The target was a glutathione-dependent dehydroascorbate reductase from flowering plants, an enzyme that regenerates ascorbate. Its site combined a largely polar, charged patch with a neighbouring surface formed by several helices.

Target sequence: MAEVKLHGFWYSPFTMRVVWTLKLKGIPYENIEEDRYNKSPQLLEYNPVNKKTPVFVHGGKPLPESMIIVEYIDEIWPHNPLLPSDPYERARARFWVKYADDTVSAIAALRSSVEVEEREKATEKLWEHLRVVEEHCFGDEKKFFGGDNINIVDIAFGSIAKFLEIEEDVIQVKVLEAEKFPHLLSWFNNFKNVPVISENLPNHEKTVTTIKAIRQKALASS

Starting sequence of the 66-residue minibinder: MTLLELALDYARSNPEEFKRLYVDGKIPKGDSSEISKAVRFLKRVELIFDDEEGSYFVDRVRRVLE

Backbone model:
């Protein structure tokens, strides 16, 4: 069988998207844990543009960018599809995937914040993005973005929601308030209880501790 | 507007000055201007996020300057 490798960080929500996809498809792969302070020569060669993880290697051919990788996996192994078959529904799914990624800047601002005012502005921006999702994505009693089963939008938002759950403990803030986001919180609970997802979540406390240490080092240097 | 958004807007509108501050690292010590805060913020983002999305916006800013 062709080579299947994943270069990533165990704590990265974007590596998680690829791991969940491979697990949902039942695809065996070699996990290559990168060191953020000493990235492998292969990673640097495979993604020379920005030298970041994740990088998926299939038959010796590298592919960066988590959601591009997810779509590639869905095309190569079309069983249990993550993208809808209908062209309009596929386009709508891709729209919401892009929307999920657009919230990353606000989450990055939250973790990188030093002053209370910075943190408050980042939270407000994040609420604006999440409000759109809360209001538009869970009509018709949907359990998941994909309806009765998770699809590619669930993969995208699942990593974002997990990322945010970690941030709340790293920064000691509350963003996903039950009064503001009852449908998102219900959805995230349903998502986390999907067996393949629940079995492949990183340890929460270890992740928080690791991210706090990374953040503390960055704050001292800047 | 968040500091990340301010940094992106400034890089688009004042690329040579932003390049001097951010790429060349010529942020005046103790400067409390909003632009200096935004540039220092991007430096923190670079140090904290070393995966695809945390650094994506930093890479976008650098490409605006090319």
């Amino acid at each position: 069988m062709a080579e299947v490798k994943l270069h990533g960080f165990w704590y990265s929500p974007f590596t998680m998207r690829v791991v969940w996809t491979l697990k949902l498809k039942g695809i065996p792969y070699e996990n290559i844990e990168e060191d953020r302070y000493n990235k492998s020569p292969q990673l640097l060669e495979y993604n020379p543009v920005n030298k970041k993880t994740p990088v998926f290697v299939h038959g010796g051919k590298p592919l960066p960018e988590s959601m591009i990788i997810v779509e590639y996996i869905d095309e190569i192994w079309p069983h249990n599809p993550l993208l809808p078959s209908d062209p309009y529904e596929r386009a709508r799914a891709r729209f919401w995937v892009k929307y999920a990624d657009d919230t990353v800047s606000a989450i990055a601002a939250l973790r990188s914040s030093v002053e209370v005012e910075e943190r408050e502005k980042a939270t407000e921006k994040l609420w604006e993005h999440l409000r759109v999702v809360e209001e538009h994505c869970f009509g018709d009693e949907k359990k998941f973005f994909g309806g009765d089963n998770i699809n590619i939008v669930d993969i995208a938002f699942g990593s974002i929601a997990k990322f945010l759950e970690i941030e709340e403990d790293v920064i000691q803030v509350k963003v996903l308030e039950a009064e503001k986001f009852p449908h998102l919180l219900s959805w995230f609970n349903n998502f986390k209880n999907v067996p393949v997802i629940s079995e492949n979540l990183p340890n929460h406390e270890k992740t928080v501790t690791t991210i706090k240490a990374i953040r503390q080092k960055a704050l001292a240097s800047s | 507007m968040t500091l990340l958004e301010l940094a992106l807007d400034y890089a688009r509108s004042n690329p040579e000055e932003f390049k001097r501050l951010y790429v060349d690292g010529k942020i005046p010590k103790g400067d409390s201007s909003e632009i200096s805060k935004a540039v220092r913020f991007l430096k923190r983002v670079e140090l904290i996020f070393d995966d695809e999305e945390g650094s994506y916006f930093v890479d976008r800013v650098r490409r605006v300057l090319e």

All structures were computer models, and every effect on binding was predicted from them rather than measured. Initially, the binder's third helix lay against target Ser112, Glu118 and Ala218, while the following loop and fourth helix reached target Phe14, Lys52 and Glu65. Each round mutated the best design so far, the parent, which changed only when a variant surpassed it.

In the first round, Ile48Glu was predicted to be affinity-neutral. Binder Ile48 had rested against target Arg111, Ser112, Arg215 and Ala218. Glutamate lost the Arg111 contact but hydrogen-bonded to Ser112, perhaps an even exchange of packing for polar bonding.

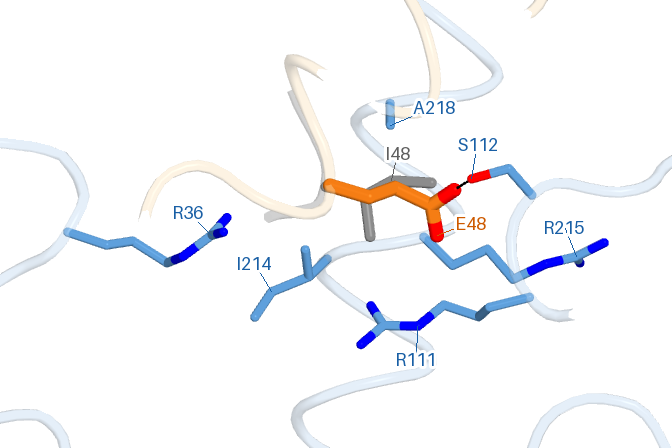
Ile48Glu near target Arg111, Ser112 and Arg215, with the old side chain in gray, the new in orange and target residues in blue. Dashes in these pictures mark polar contacts in a single prediction; some don't hold up in repeat predictions, and the text doesn't count them.

The Glu52Arg/Asp59Thr mutant was expected to bind less avidly than the parent. Binder Glu52 had hydrogen-bonded to target Thr53 and Ser66, despite lying near the like-charged Glu65, whereas binder Asp59 only grazed the target. The mutant could not be placed reliably, leaving the cause unresolved.

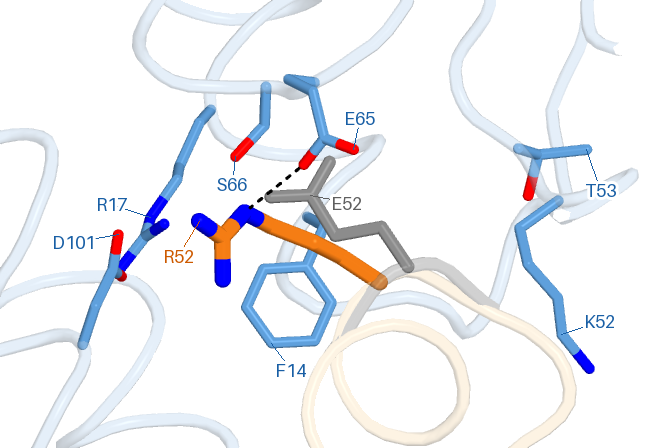
Glu52Arg beside target Phe14, Glu65 and Ser66.

The modelled complex suggested that Phe41Val/Asp50Glu left binding essentially unchanged. The smaller valine gave up most of the ring's packing on target Ala109 and Ser112, and glutamate lost the aspartate's salt bridges to target Lys39 and Lys52. New packing by binder Leu4 and Val45 may have compensated.

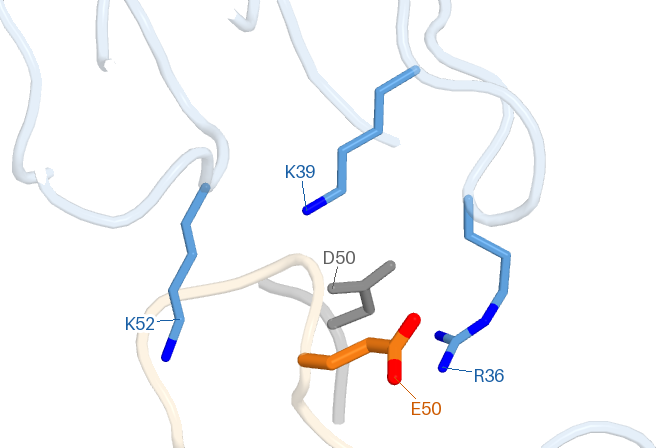
Asp50Glu with target Arg36, Lys39 and Lys52.

Arg44Ala appeared detrimental to predicted binding. From the binder's third helix, Arg44 had formed a salt bridge with target Glu118, hydrogen-bonded to the Ser112 backbone and leaned on Val114 and Leu219. A methyl group offers neither that charge nor that reach, a likely explanation, although the mutant's position was uncertain.

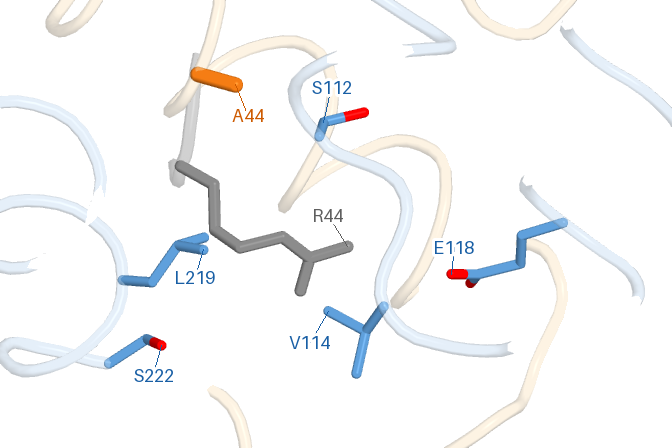
Arg44Ala among target Ser112, Glu118 and Leu219.

Phe41His was computed to be an affinity-neutral change. Histidine preserved the packing on target Ala109 and Ser112 and hydrogen-bonded to the Ala109 backbone, suggesting that a polar ring could serve about as well as a nonpolar one.

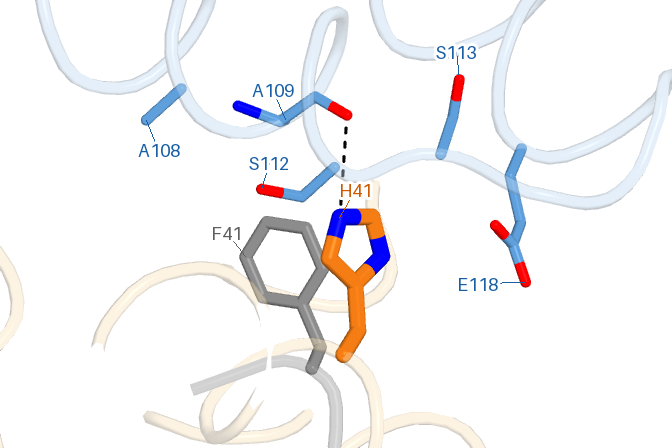
Phe41His beside target Ala109, Ser112 and Ser113.

The Glu52Thr/Tyr56Arg mutant was expected to bind far more avidly, and became the parent. In the binder's fourth helix, threonine surrendered the hydrogen bonds of Glu52 but still touched target Phe14, and removed a negative charge beside target Glu65. Arg56, replacing a tyrosine without stable contacts, formed a salt bridge to that same glutamate. Better charge complementarity probably contributed, though neither mutation was tested alone.

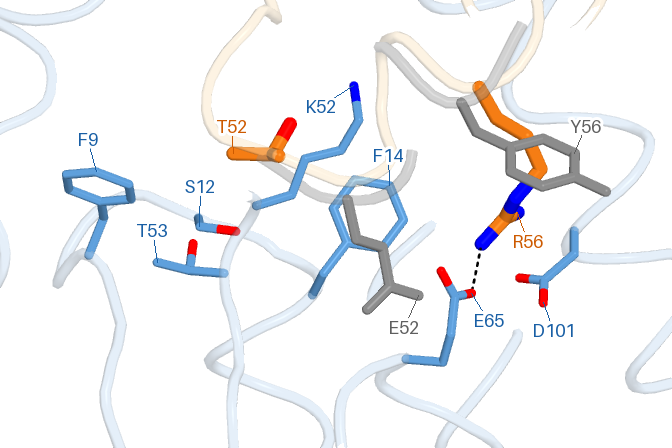
Glu52Thr/Tyr56Arg with target Phe14, Thr53 and Glu65.

Modelling suggested that Glu53Arg greatly loosened binding. In the new parent, binder Glu53 had taken over the hydrogen bonds to target Ser66. Arginine exchanged them for salt bridges with target Glu65 and Asp101, while binder Leu47 lost its backbone bond to target Arg36. Hydrogen-bond geometry and fit may therefore have mattered more here than opposite charge.

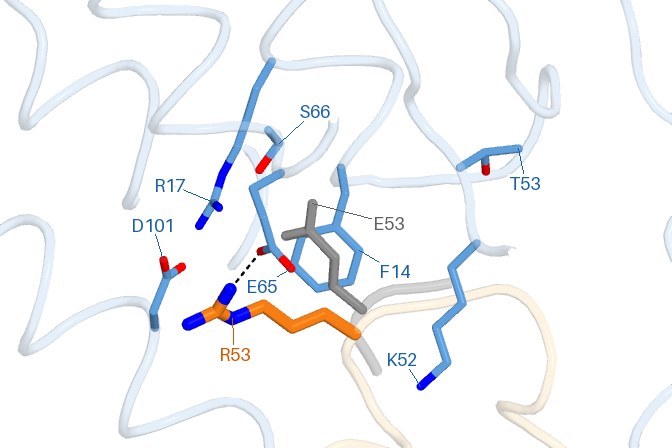
Glu53Arg among target Glu65, Ser66 and Asp101.

Gly54Ala appeared beneficial to computed binding and was carried forward. Both residues only brushed target Phe14, Val104 and Ala108, so direct contacts did not explain the gain. Alanine favours helices more than glycine does and may have steadied the binder's fourth helix; the preceding loop also rearranged its contacts, with binder Phe49 gaining a backbone hydrogen bond to target Lys52.

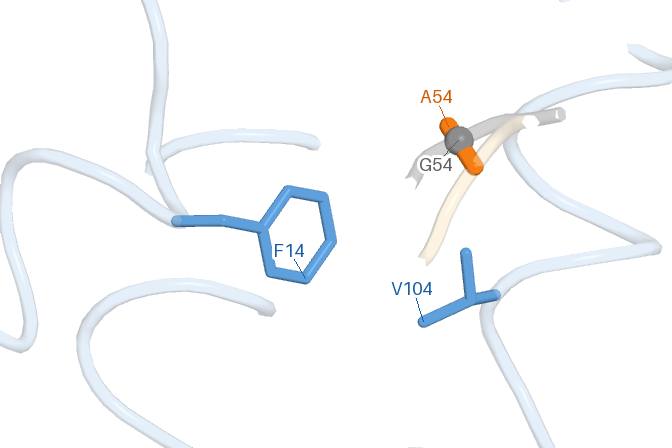
Gly54Ala near target Phe14 and Val104.

Ile48Met/Phe57Tyr was predicted to enhance affinity, and both mutations entered the parent. The longer, flexible methionine kept the isoleucine's packing and also reached target Leu219, while a backbone hydrogen bond to target Arg111 replaced one to Arg36. Tyrosine settled against target Ser105, whereas the parent's Phe57 had no lasting contact. Either addition could have improved the fit.

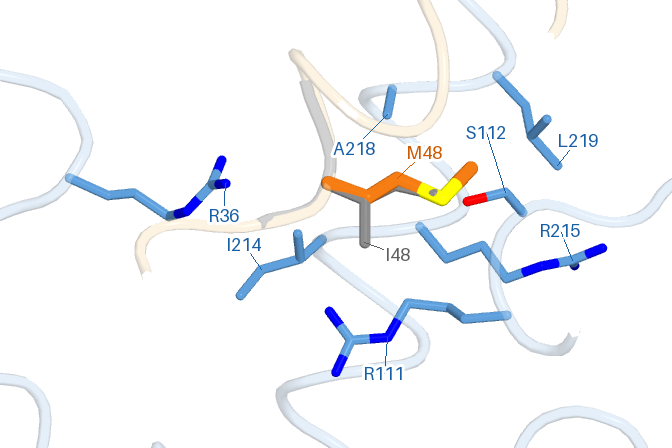
Ile48Met among target Arg111, Arg215 and Leu219.

The Arg44Lys mutant was expected to bind less avidly than this parent. Although still positive, lysine lost the salt bridge to target Glu118 and the hydrogen bond to Ser112, retaining only contact with Leu219. The position seemed to need arginine's longer reach and branched array of hydrogen-bond donors.

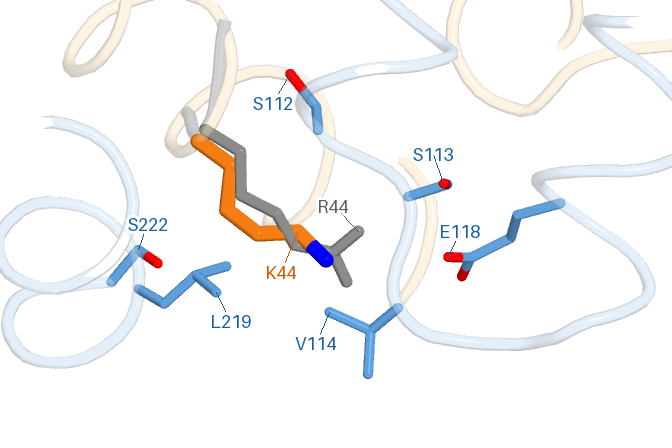
Arg44Lys with target Ser112, Glu118 and Leu219.

The modelled complex indicated that Thr52Glu/Arg56Tyr loosened binding substantially. Restoring the original pair removed the salt bridge to target Glu65 and returned an acid to its vicinity. Binder Glu52 regained its hydrogen bonds to target Ser66, but these apparently could not offset the poorer charge pairing.

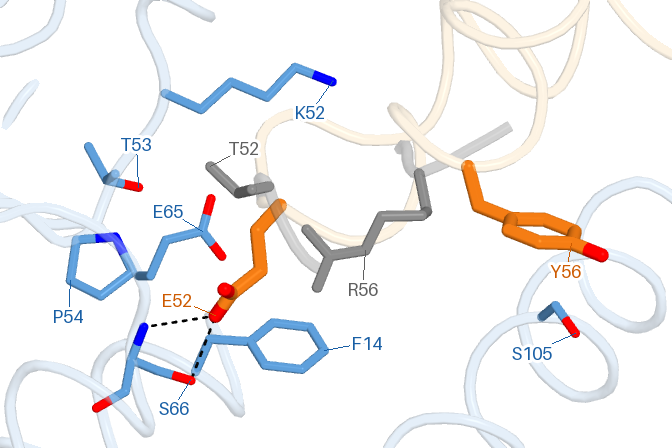
Thr52Glu/Arg56Tyr near target Glu65, Ser66 and Ser105.

Leu47Asn/Phe49Ala appeared harmful to predicted binding. Both binder positions kept their backbone hydrogen bonds, but asparagine lost the leucine's packing on target Ala218, Ser221 and Ser222, and alanine lost the ring's packing on target Ala108, Arg111 and Phe163. Reduced nonpolar burial at one or both positions was the probable cost.

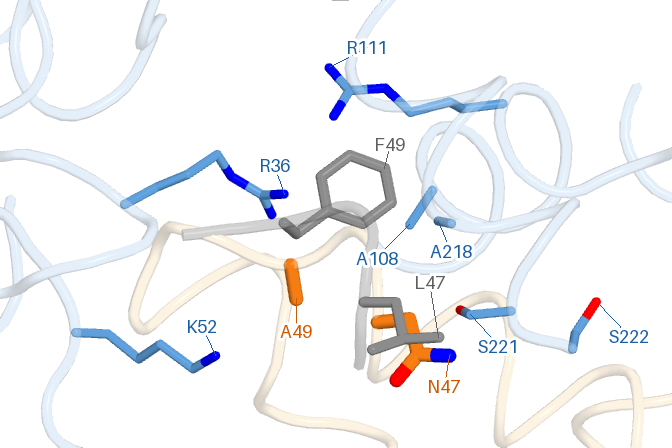
Leu47Asn/Phe49Ala with target Ala108, Arg111, Ala218 and Ser221.

Ala54Phe/Asp59Arg was computed to reduce affinity sharply. Phenylalanine pressed against target Phe14, Val104, Ser105 and Ala108, while arginine lost the aspartate's hydrogen bond to target Asn50 and approached the like-charged Lys52. The distant salt bridge between binder Glu5 and target Lys125 also broke. Displacement by the bulky ring, charge repulsion or both could have been responsible.

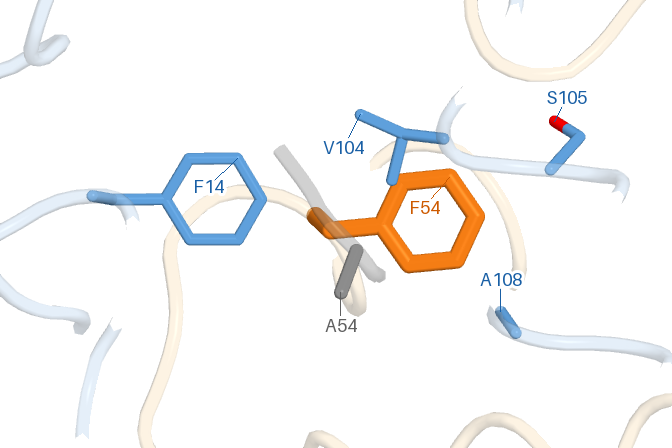
Ala54Phe among target Phe14, Val104, Ser105 and Ala108.

The Arg44Met mutant was expected to bind far less avidly than the parent. Methionine lay against target Ser112, Ala218 and Leu219 but made neither of arginine's polar interactions, and binder Leu47 and Met48 lost contacts too. Arg44 may thus have helped to seat that end of the third helix.

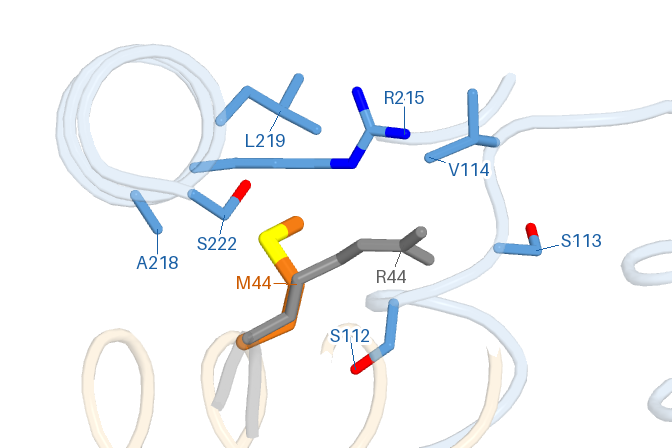
Arg44Met beside target Ser112, Ala218 and Leu219.

Modelling suggested that Phe41Glu/Leu47Trp greatly weakened binding. No dependable arrangement of the complex emerged, so any explanation remained tentative. Glutamate might have repelled target Glu118, which binder Phe41 had touched, or tryptophan might have been too large for the leucine's place beside target Ala218.

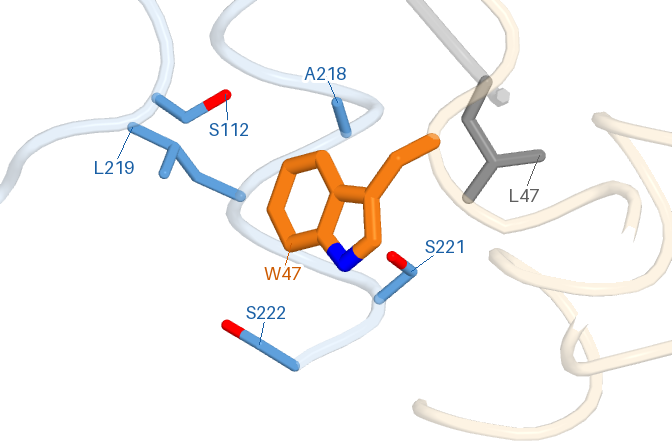
Leu47Trp near target Ala218, Ser221 and Ser222.

The best design overall carried Ile48Met/Glu52Thr/Gly54Ala/Tyr56Arg/Phe57Tyr. Its interface was modelled with confidence, and it was predicted to bind far better than the starting design.

Final sequence: MTLLELALDYARSNPEEFKRLYVDGKIPKGDSSEISKAVRFLKRVELMFDDTEASRYVDRVRRVLE

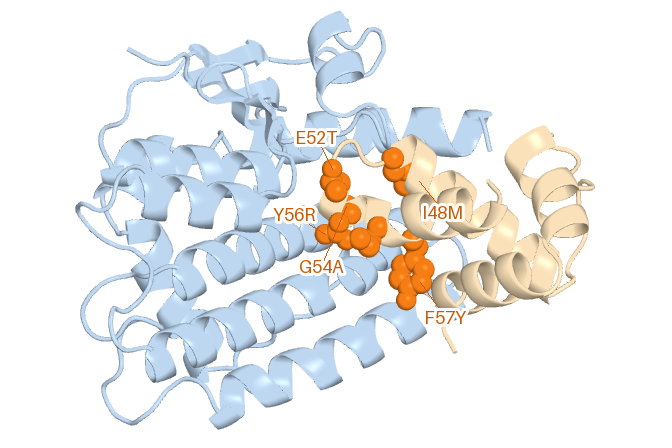
The final complex, with the target in pale blue, the binder in pale orange and side chains differing from the start as orange spheres.

Against the target's helical surface, the predictions favoured arginine at binder position 44, engaging target Glu118 and Ser112; alanine, lysine and methionine all fell short. Around it they favoured nonpolar packing from binder Leu47, Met48 and Phe49, with Tyr57 against target Ser105, although these were tested only in pairs. Binder position 41 tolerated histidine, and position 48 glutamate.

At the polar patch, the predictions favoured binder Thr52 together with Arg56, presenting a positive charge to target Glu65, alongside binder Glu53 bonded to target Ser66 and a small, helix-forming alanine at position 54. They argued against the Glu52/Tyr56 pair, against combining a bulky ring at 54 with arginine at 59, against an acid at 41 with tryptophan at 47, and against arginine at 53, however attractive its salt bridges looked.